# Reading a minibinder's interface with vacuolar ATP synthase subunit F

The target is subunit F of the vacuolar ATP synthase from Microsporidia. Its binding site is a largely hydrophobic surface of helix and strand, bordered by loops that offer charged side chains and backbone groups.

Target sequence: MDNRTRIGIIGDEETLTGFLIAGVENTHDNPNLIQVASATSEDDLRRAFYSLTSREDLAIVLVCDFAAEKLKDEIDTYKEIVPAILVIASKNKYT

Starting minibinder, 85 residues: NSEEEDEILKEILKEQARERAEGLREGLKEISGKLSPKEVEDAEAIINMSVKAAGNVTMVLPPEEAEEIIDELFAVAGAQLEKLQ

Modelled complex:
Amino acid sequence: MDNRTRIGIIGDEETLTGFLIAGVENTHDNPNLIQVASATSEDDLRRAFYSLTSREDLAIVLVCDFAAEKLKDEIDTYKEIVPAILVIASKNKYT
Amino acid sequence: NSEEEDEILKEILKEQARERAEGLREGLKEISGKLSPKEVEDAEAIINMSVKAAGNVTMVLPPEEAEEIIDELFAVAGAQLEKLQ
Repeated sequence: MDNRTRIGIIGDEETLTGFLIAGVENTHDNPNLIQVASATSEDDLRRAFYSLTSREDLAIVLVCDFAAEKLKDEIDTYKEIVPAILVIASKNKYT
Repeated sequence: NSEEEDEILKEILKEQARERAEGLREGLKEISGKLSPKEVEDAEAIINMSVKAAGNVTMVLPPEEAEEIIDELFAVAGAQLEKLQ
């Protein structure tokens, strides 16, 4: 019914800022861009991952590499077609 | 690696992303008769949003870095579509 017309992103502030500048929208009521850091607990990361992968309006979820390392088991056991999961390097690696 | 070369390369990357998406759409058409309407919608959403994500990436990253992410984006898109078969 509802089309999947958004992207979710789990990443550091600089990565999220880059995508915001590029025109990716972050919804006010149910944010699809979730800021995390190297120090973010595994429990918080899991909650972010499941909150985005359970959404019906996302086609793709981007996960920064440092977060994906801690979410390896969750990503490896994730079997849904949508949203698709893509691991990306964090913005800090591009400098 | 001049700024002019970067802008040209970014435009090429965006064209290539659209061409890759068309290839995935053609592949989807070939199997769509075996898929439920929801599976077709999900596949189309992945393809369409991959093109949009590629465009977003070229706006914020140097072309070499953008190309790497765009390649991975379409590799993932293709893998998800293969899971429908």

The binder faces this site with helices 2 and 3. All structures and outcomes here are computed predictions, with nothing measured in the lab. Each mutant is compared with the parent, the best design so far, and a change is carried forward only when it improves on that parent.

## The contact faces of helices 2 and 3

What is your verdict on L73P: a help, a hindrance, or neither? A large hindrance, by prediction. Binder Leu73 in helix 3 rests against target Leu86, as does proline. Elsewhere, binder Lys52 gains target Ile7, while binder Asn56 and Val57 lose target Val24 and Phe19, respectively. Proline lacks a backbone amide hydrogen and probably distorts the helix.

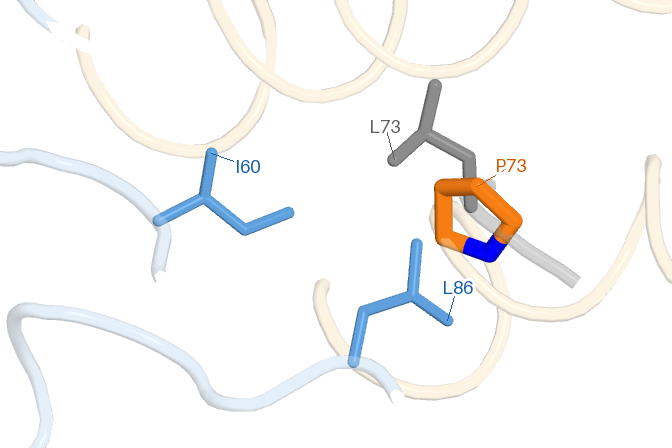
L73P beside target Ile60 and Leu86, with the old side chain gray, the new one orange and target residues blue. In every panel, a dashed line is a polar contact in that particular model; the discussion ignores those that don't recur across predictions.

Does the M49Y mutant retain less affinity than the parent? Yes, it is predicted to retain far less. Binder Met49 in helix 2 nestles among target Thr5, Arg6, Ile7, Ala59 and Ile60. With tyrosine, no reliable bound arrangement emerges, suggesting that a rigid ring cannot fit where flexible methionine does.

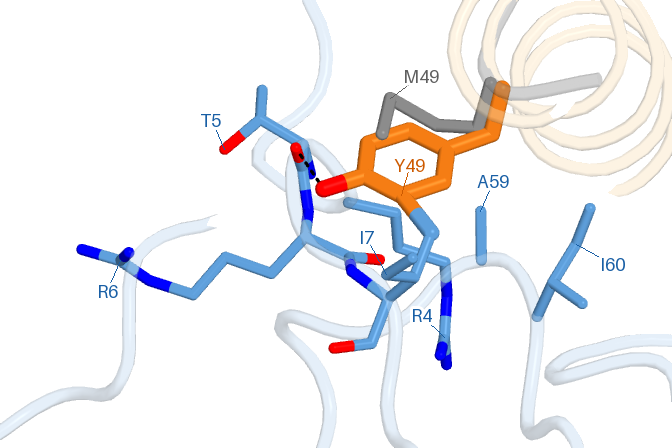
M49Y among target Arg4, Thr5, Arg6, Ile7, Ala59 and Ile60.

Would you expect S50Y to make a better or a worse binder? A far worse one, as modelled. Binder Ser50 only grazes target Ile60, whereas tyrosine presses against Ala59 and Ile60. The binder shifts, and its Asp42 loses both a salt bridge to target Arg4 and contact with Val82. The added bulk may lever helix 2 out of place.

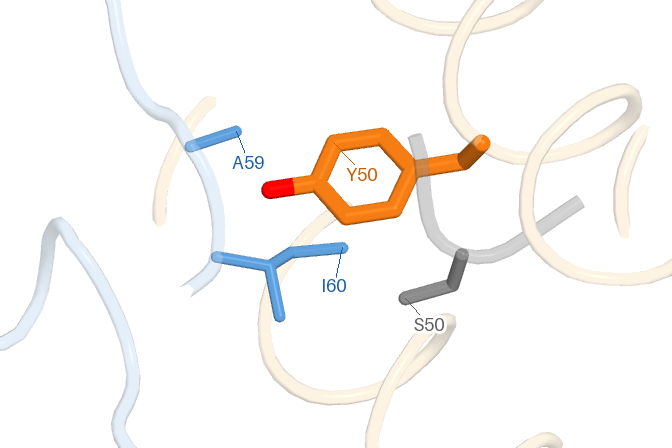
S50Y beside target Ala59 and Ile60.

Can you tell whether L84W damages the interface? Yes, predicted binding suffers. Binder Leu84, at the end of helix 3, touches target Ile81, and tryptophan reaches Val82 as well. However, binder Ile46 loses target Ile81, and binder Gln80 loses its hydrogen bond to target Glu80. The large ring seems to gain contact at its neighbours' expense.

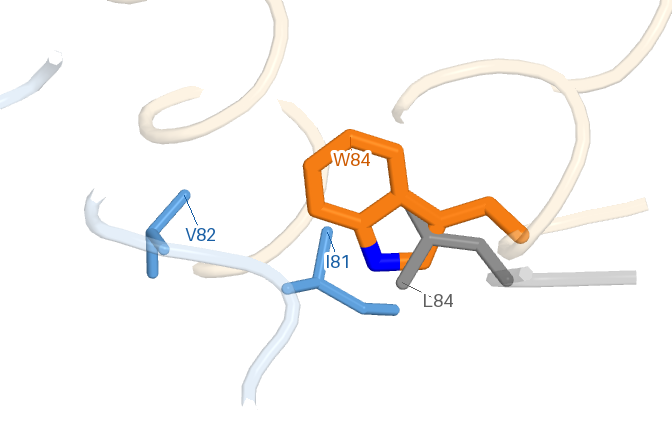
L84W beside target Ile81 and Val82.

Is this binder improved by A45W? It appears not; predicted binding worsens greatly. Binder Ala45 in helix 2 lies against target Arg4, and the mutant cannot be placed on the target with confidence. A gap that suits a methyl group probably has no room for an indole ring.

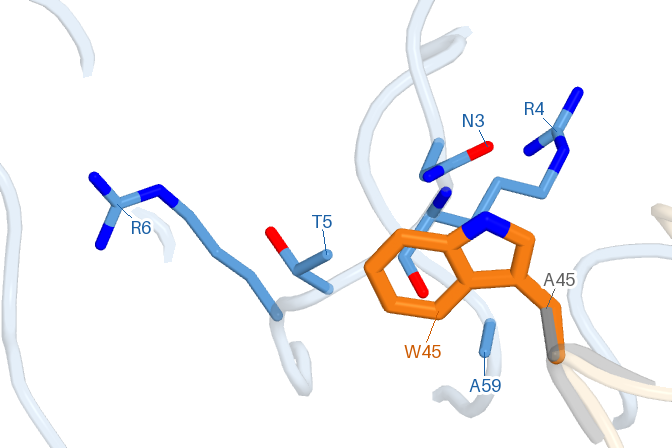
A45W, laid onto the parent's pose, with target Asn3, Arg4, Thr5, Arg6 and Ala59.

Is L73I a help, a hindrance, or neither? A hindrance to predicted binding. Both side chains meet target Leu86, so the contacts do not explain the loss. Isoleucine branches closer to the backbone, which may suit this helical position less well.

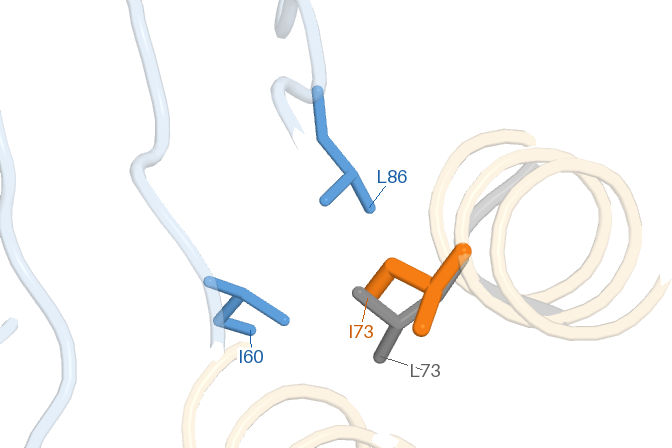
L73I beside target Ile60 and Leu86.

## The target's loops and the length of helix 3

Does the D42V mutant hold less affinity than the parent? Yes, much less in the prediction. Binder Asp42 in helix 2 forms a salt bridge with target Arg4 and touches Val82. Valine cannot pair with a charge, and the mutant finds no dependable docking position, so the salt bridge plausibly helps locate the helix.

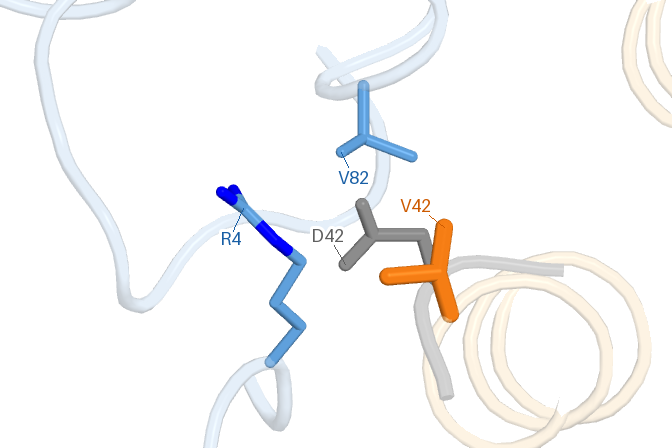
D42V beside target Arg4 and Val82.

Does Q80I turn this into a better or a worse binder? A much worse one, by computation. Binder Gln80 in helix 3 hydrogen-bonds to the backbone of target Glu80 and Ile81 and rests on Ala84. Isoleucine's side chain cannot make such bonds, which may be why the mutant's placement becomes uncertain.

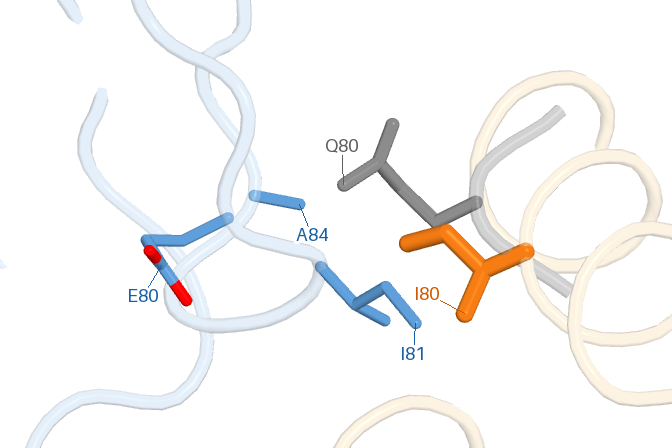
Q80I beside target Glu80, Ile81 and Ala84.

Would you say K83M damages the interface? Yes, binding is expected to suffer badly. Binder Lys83 leans on target Ile81, and methionine yields no trustworthy complex. Lysine has no salt bridge to the target to lose, and methionine could offer similar packing, so the contacts leave this result unexplained.

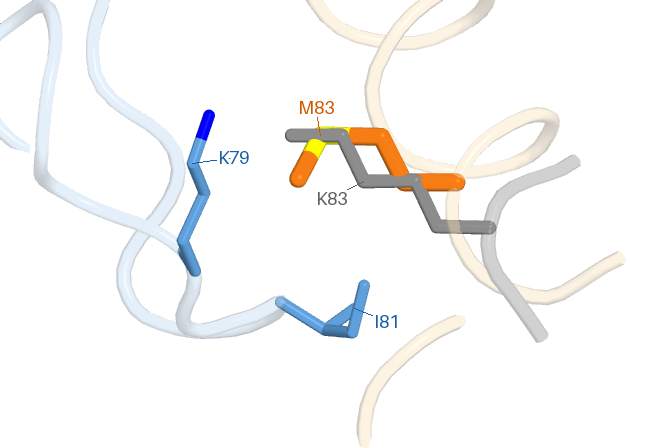
K83M beside target Lys79 and Ile81.

Does E65N improve the binder? It appears not; predicted binding stays about the same. Neither glutamate nor asparagine at this helix 3 position keeps steady contact with the target, so removing the charge probably matters little.

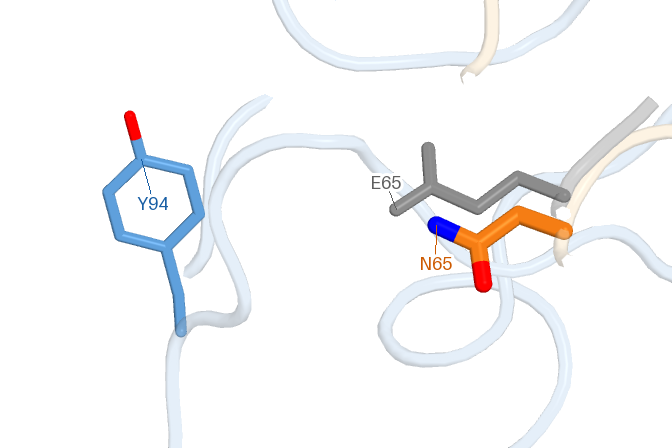
E65N shown with target Tyr94.

How would you judge L73Y: helpful, harmful, or neither? Very harmful to modelled binding. Tyrosine keeps leucine's contact with target Leu86 and adds Leu62. Since proline and isoleucine also keep Leu86 and fare worse, the position seems to depend on leucine's particular shape.

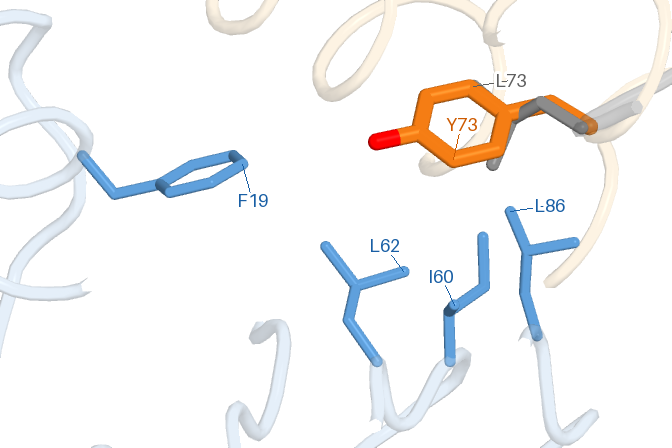
L73Y among target Phe19, Ile60, Leu62 and Leu86.

Does the K83V mutant keep less affinity than the parent? Yes, its computed affinity is far lower. Where lysine lies against target Ile81, valine leaves the bound arrangement in doubt. With both long and short hydrophobic replacements faring badly, lysine's charge may matter in a way the contacts do not reveal.

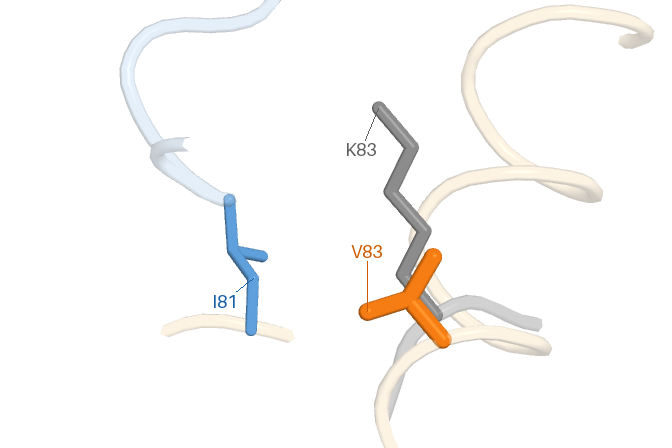
K83V beside target Ile81.

Can you assess whether A43F makes a better or a worse binder? A worse one, by prediction. Binder Ala43 in helix 2 has no lasting target contact. Phenylalanine reaches target Ile81, but binder Gln80 loses its hydrogen bond to target Glu80. As with L84W, a ring near this loop may disturb the backbone recognition.

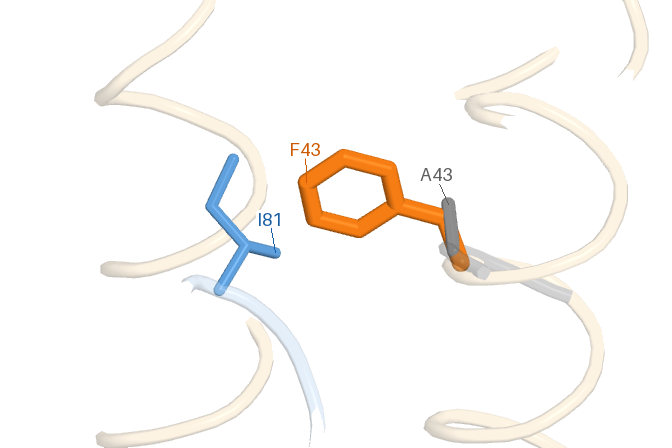
A43F beside target Ile81.

## Across the site, from the target's helix to its loops

Do you think N56L damages the interface? No, it is predicted to benefit binding greatly. Binder Asn56 in helix 2 touches target Phe19 and Val24 and hydrogen-bonds to the backbone of Ala22. Leucine gives up that bond and packs against all three residues. This nonpolar patch probably suits a hydrocarbon better than an amide, which must shed water to enter it. The N56L mutant becomes the parent.

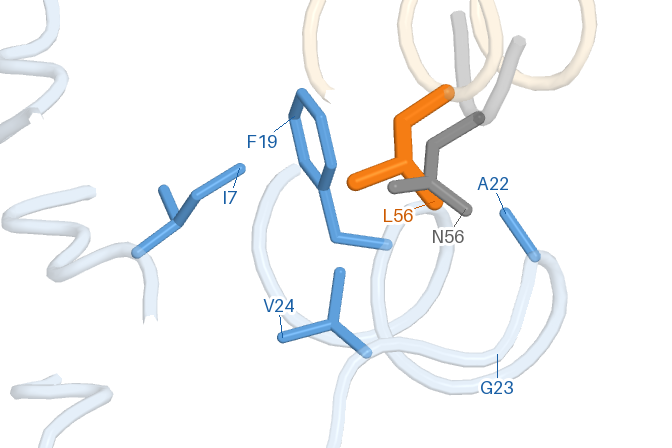
N56L among target Ile7, Phe19, Ala22, Gly23 and Val24.

Is the new parent improved by I69M? Apparently not; modelled binding is comparable. Isoleucine and methionine at this helix 3 position both touch target Ile88, suggesting that either nonpolar shape will serve. The parent keeps Ile69.

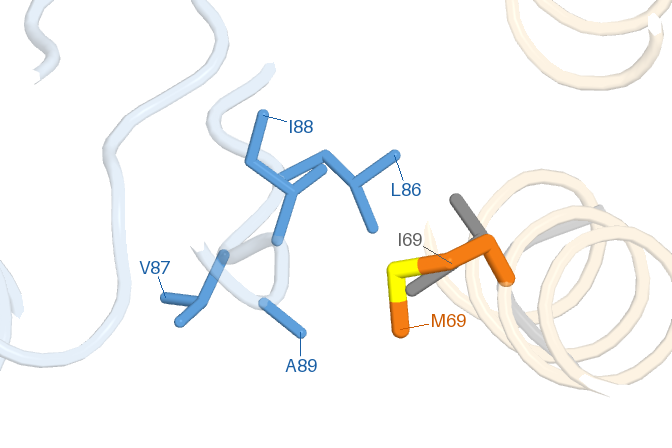
I69M beside target Leu86, Val87, Ile88 and Ala89.

Would you call Q80M a help, a hindrance, or neither? A major hindrance to predicted binding. Methionine touches target Ile81 but loses glutamine's hydrogen bonds to the Glu80 and Ile81 backbone. Since unbranched methionine fares badly just as isoleucine does, the missing amide is the likely common cause.

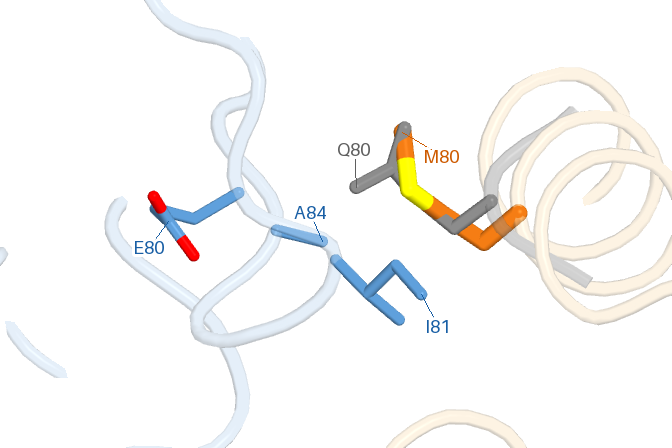
Q80M beside target Glu80, Ile81 and Ala84.

Does the L61Y mutant retain less affinity than the parent? No, it is predicted to hold more. Binder Leu61, in the loop between helices 2 and 3, makes no consistent target contact. Tyrosine reaches target Phe19, Ala89 and Lys91 and hydrogen-bonds to the Ala89 backbone. A ring tipped with a hydroxyl can both pack and bond, which apparently outweighs the lost contact between binder Ile69 and target Ile88. This change is kept.

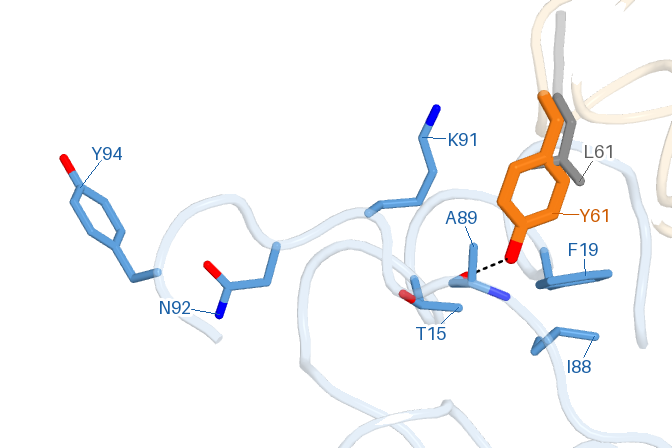
L61Y among target Thr15, Phe19, Ile88, Ala89, Lys91, Asn92 and Tyr94.

## The interface as a whole

The best design carries N56L and L61Y, and its predicted binding is far better than the starting design's, with a confidently modelled interface.

Final sequence: NSEEEDEILKEILKEQARERAEGLREGLKEISGKLSPKEVEDAEAIINMSVKAAGLVTMVYPPEEAEEIIDELFAVAGAQLEKLQ

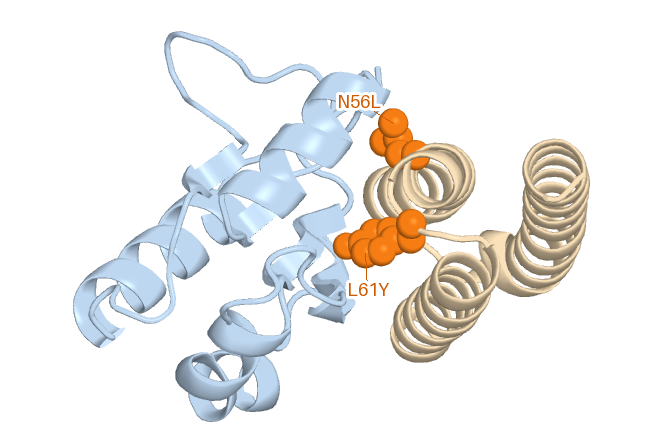
The final complex, with the target pale blue, the binder pale orange and the N56L and L61Y side chains as orange spheres.

The predictions favor hydrophobic coverage of the target's helix. Binder Leu56 covers target Phe19, Ala22 and nearby Val24, with binder Val57, Met59 and Val60 extending that surface. Beside it, a tyrosine at binder position 61 combines packing with a hydrogen bond to the target's backbone.

In the middle of the site, they favor flexible methionine at binder position 49 and leucine at 73, with small residues at 45 and 50. At the target's loops, they favor polar side chains: binder Asp42 for target Arg4, binder Gln80 for the backbone of target Glu80 and Ile81, and binder Lys83 alongside that same Ile81.

The changes to avoid, according to these predictions, are hydrophobic replacements at binder positions 42, 80 and 83, proline or isoleucine at 73, and large rings at 43, 45, 49, 50, 73 and 84, even where such a ring touches more of the target.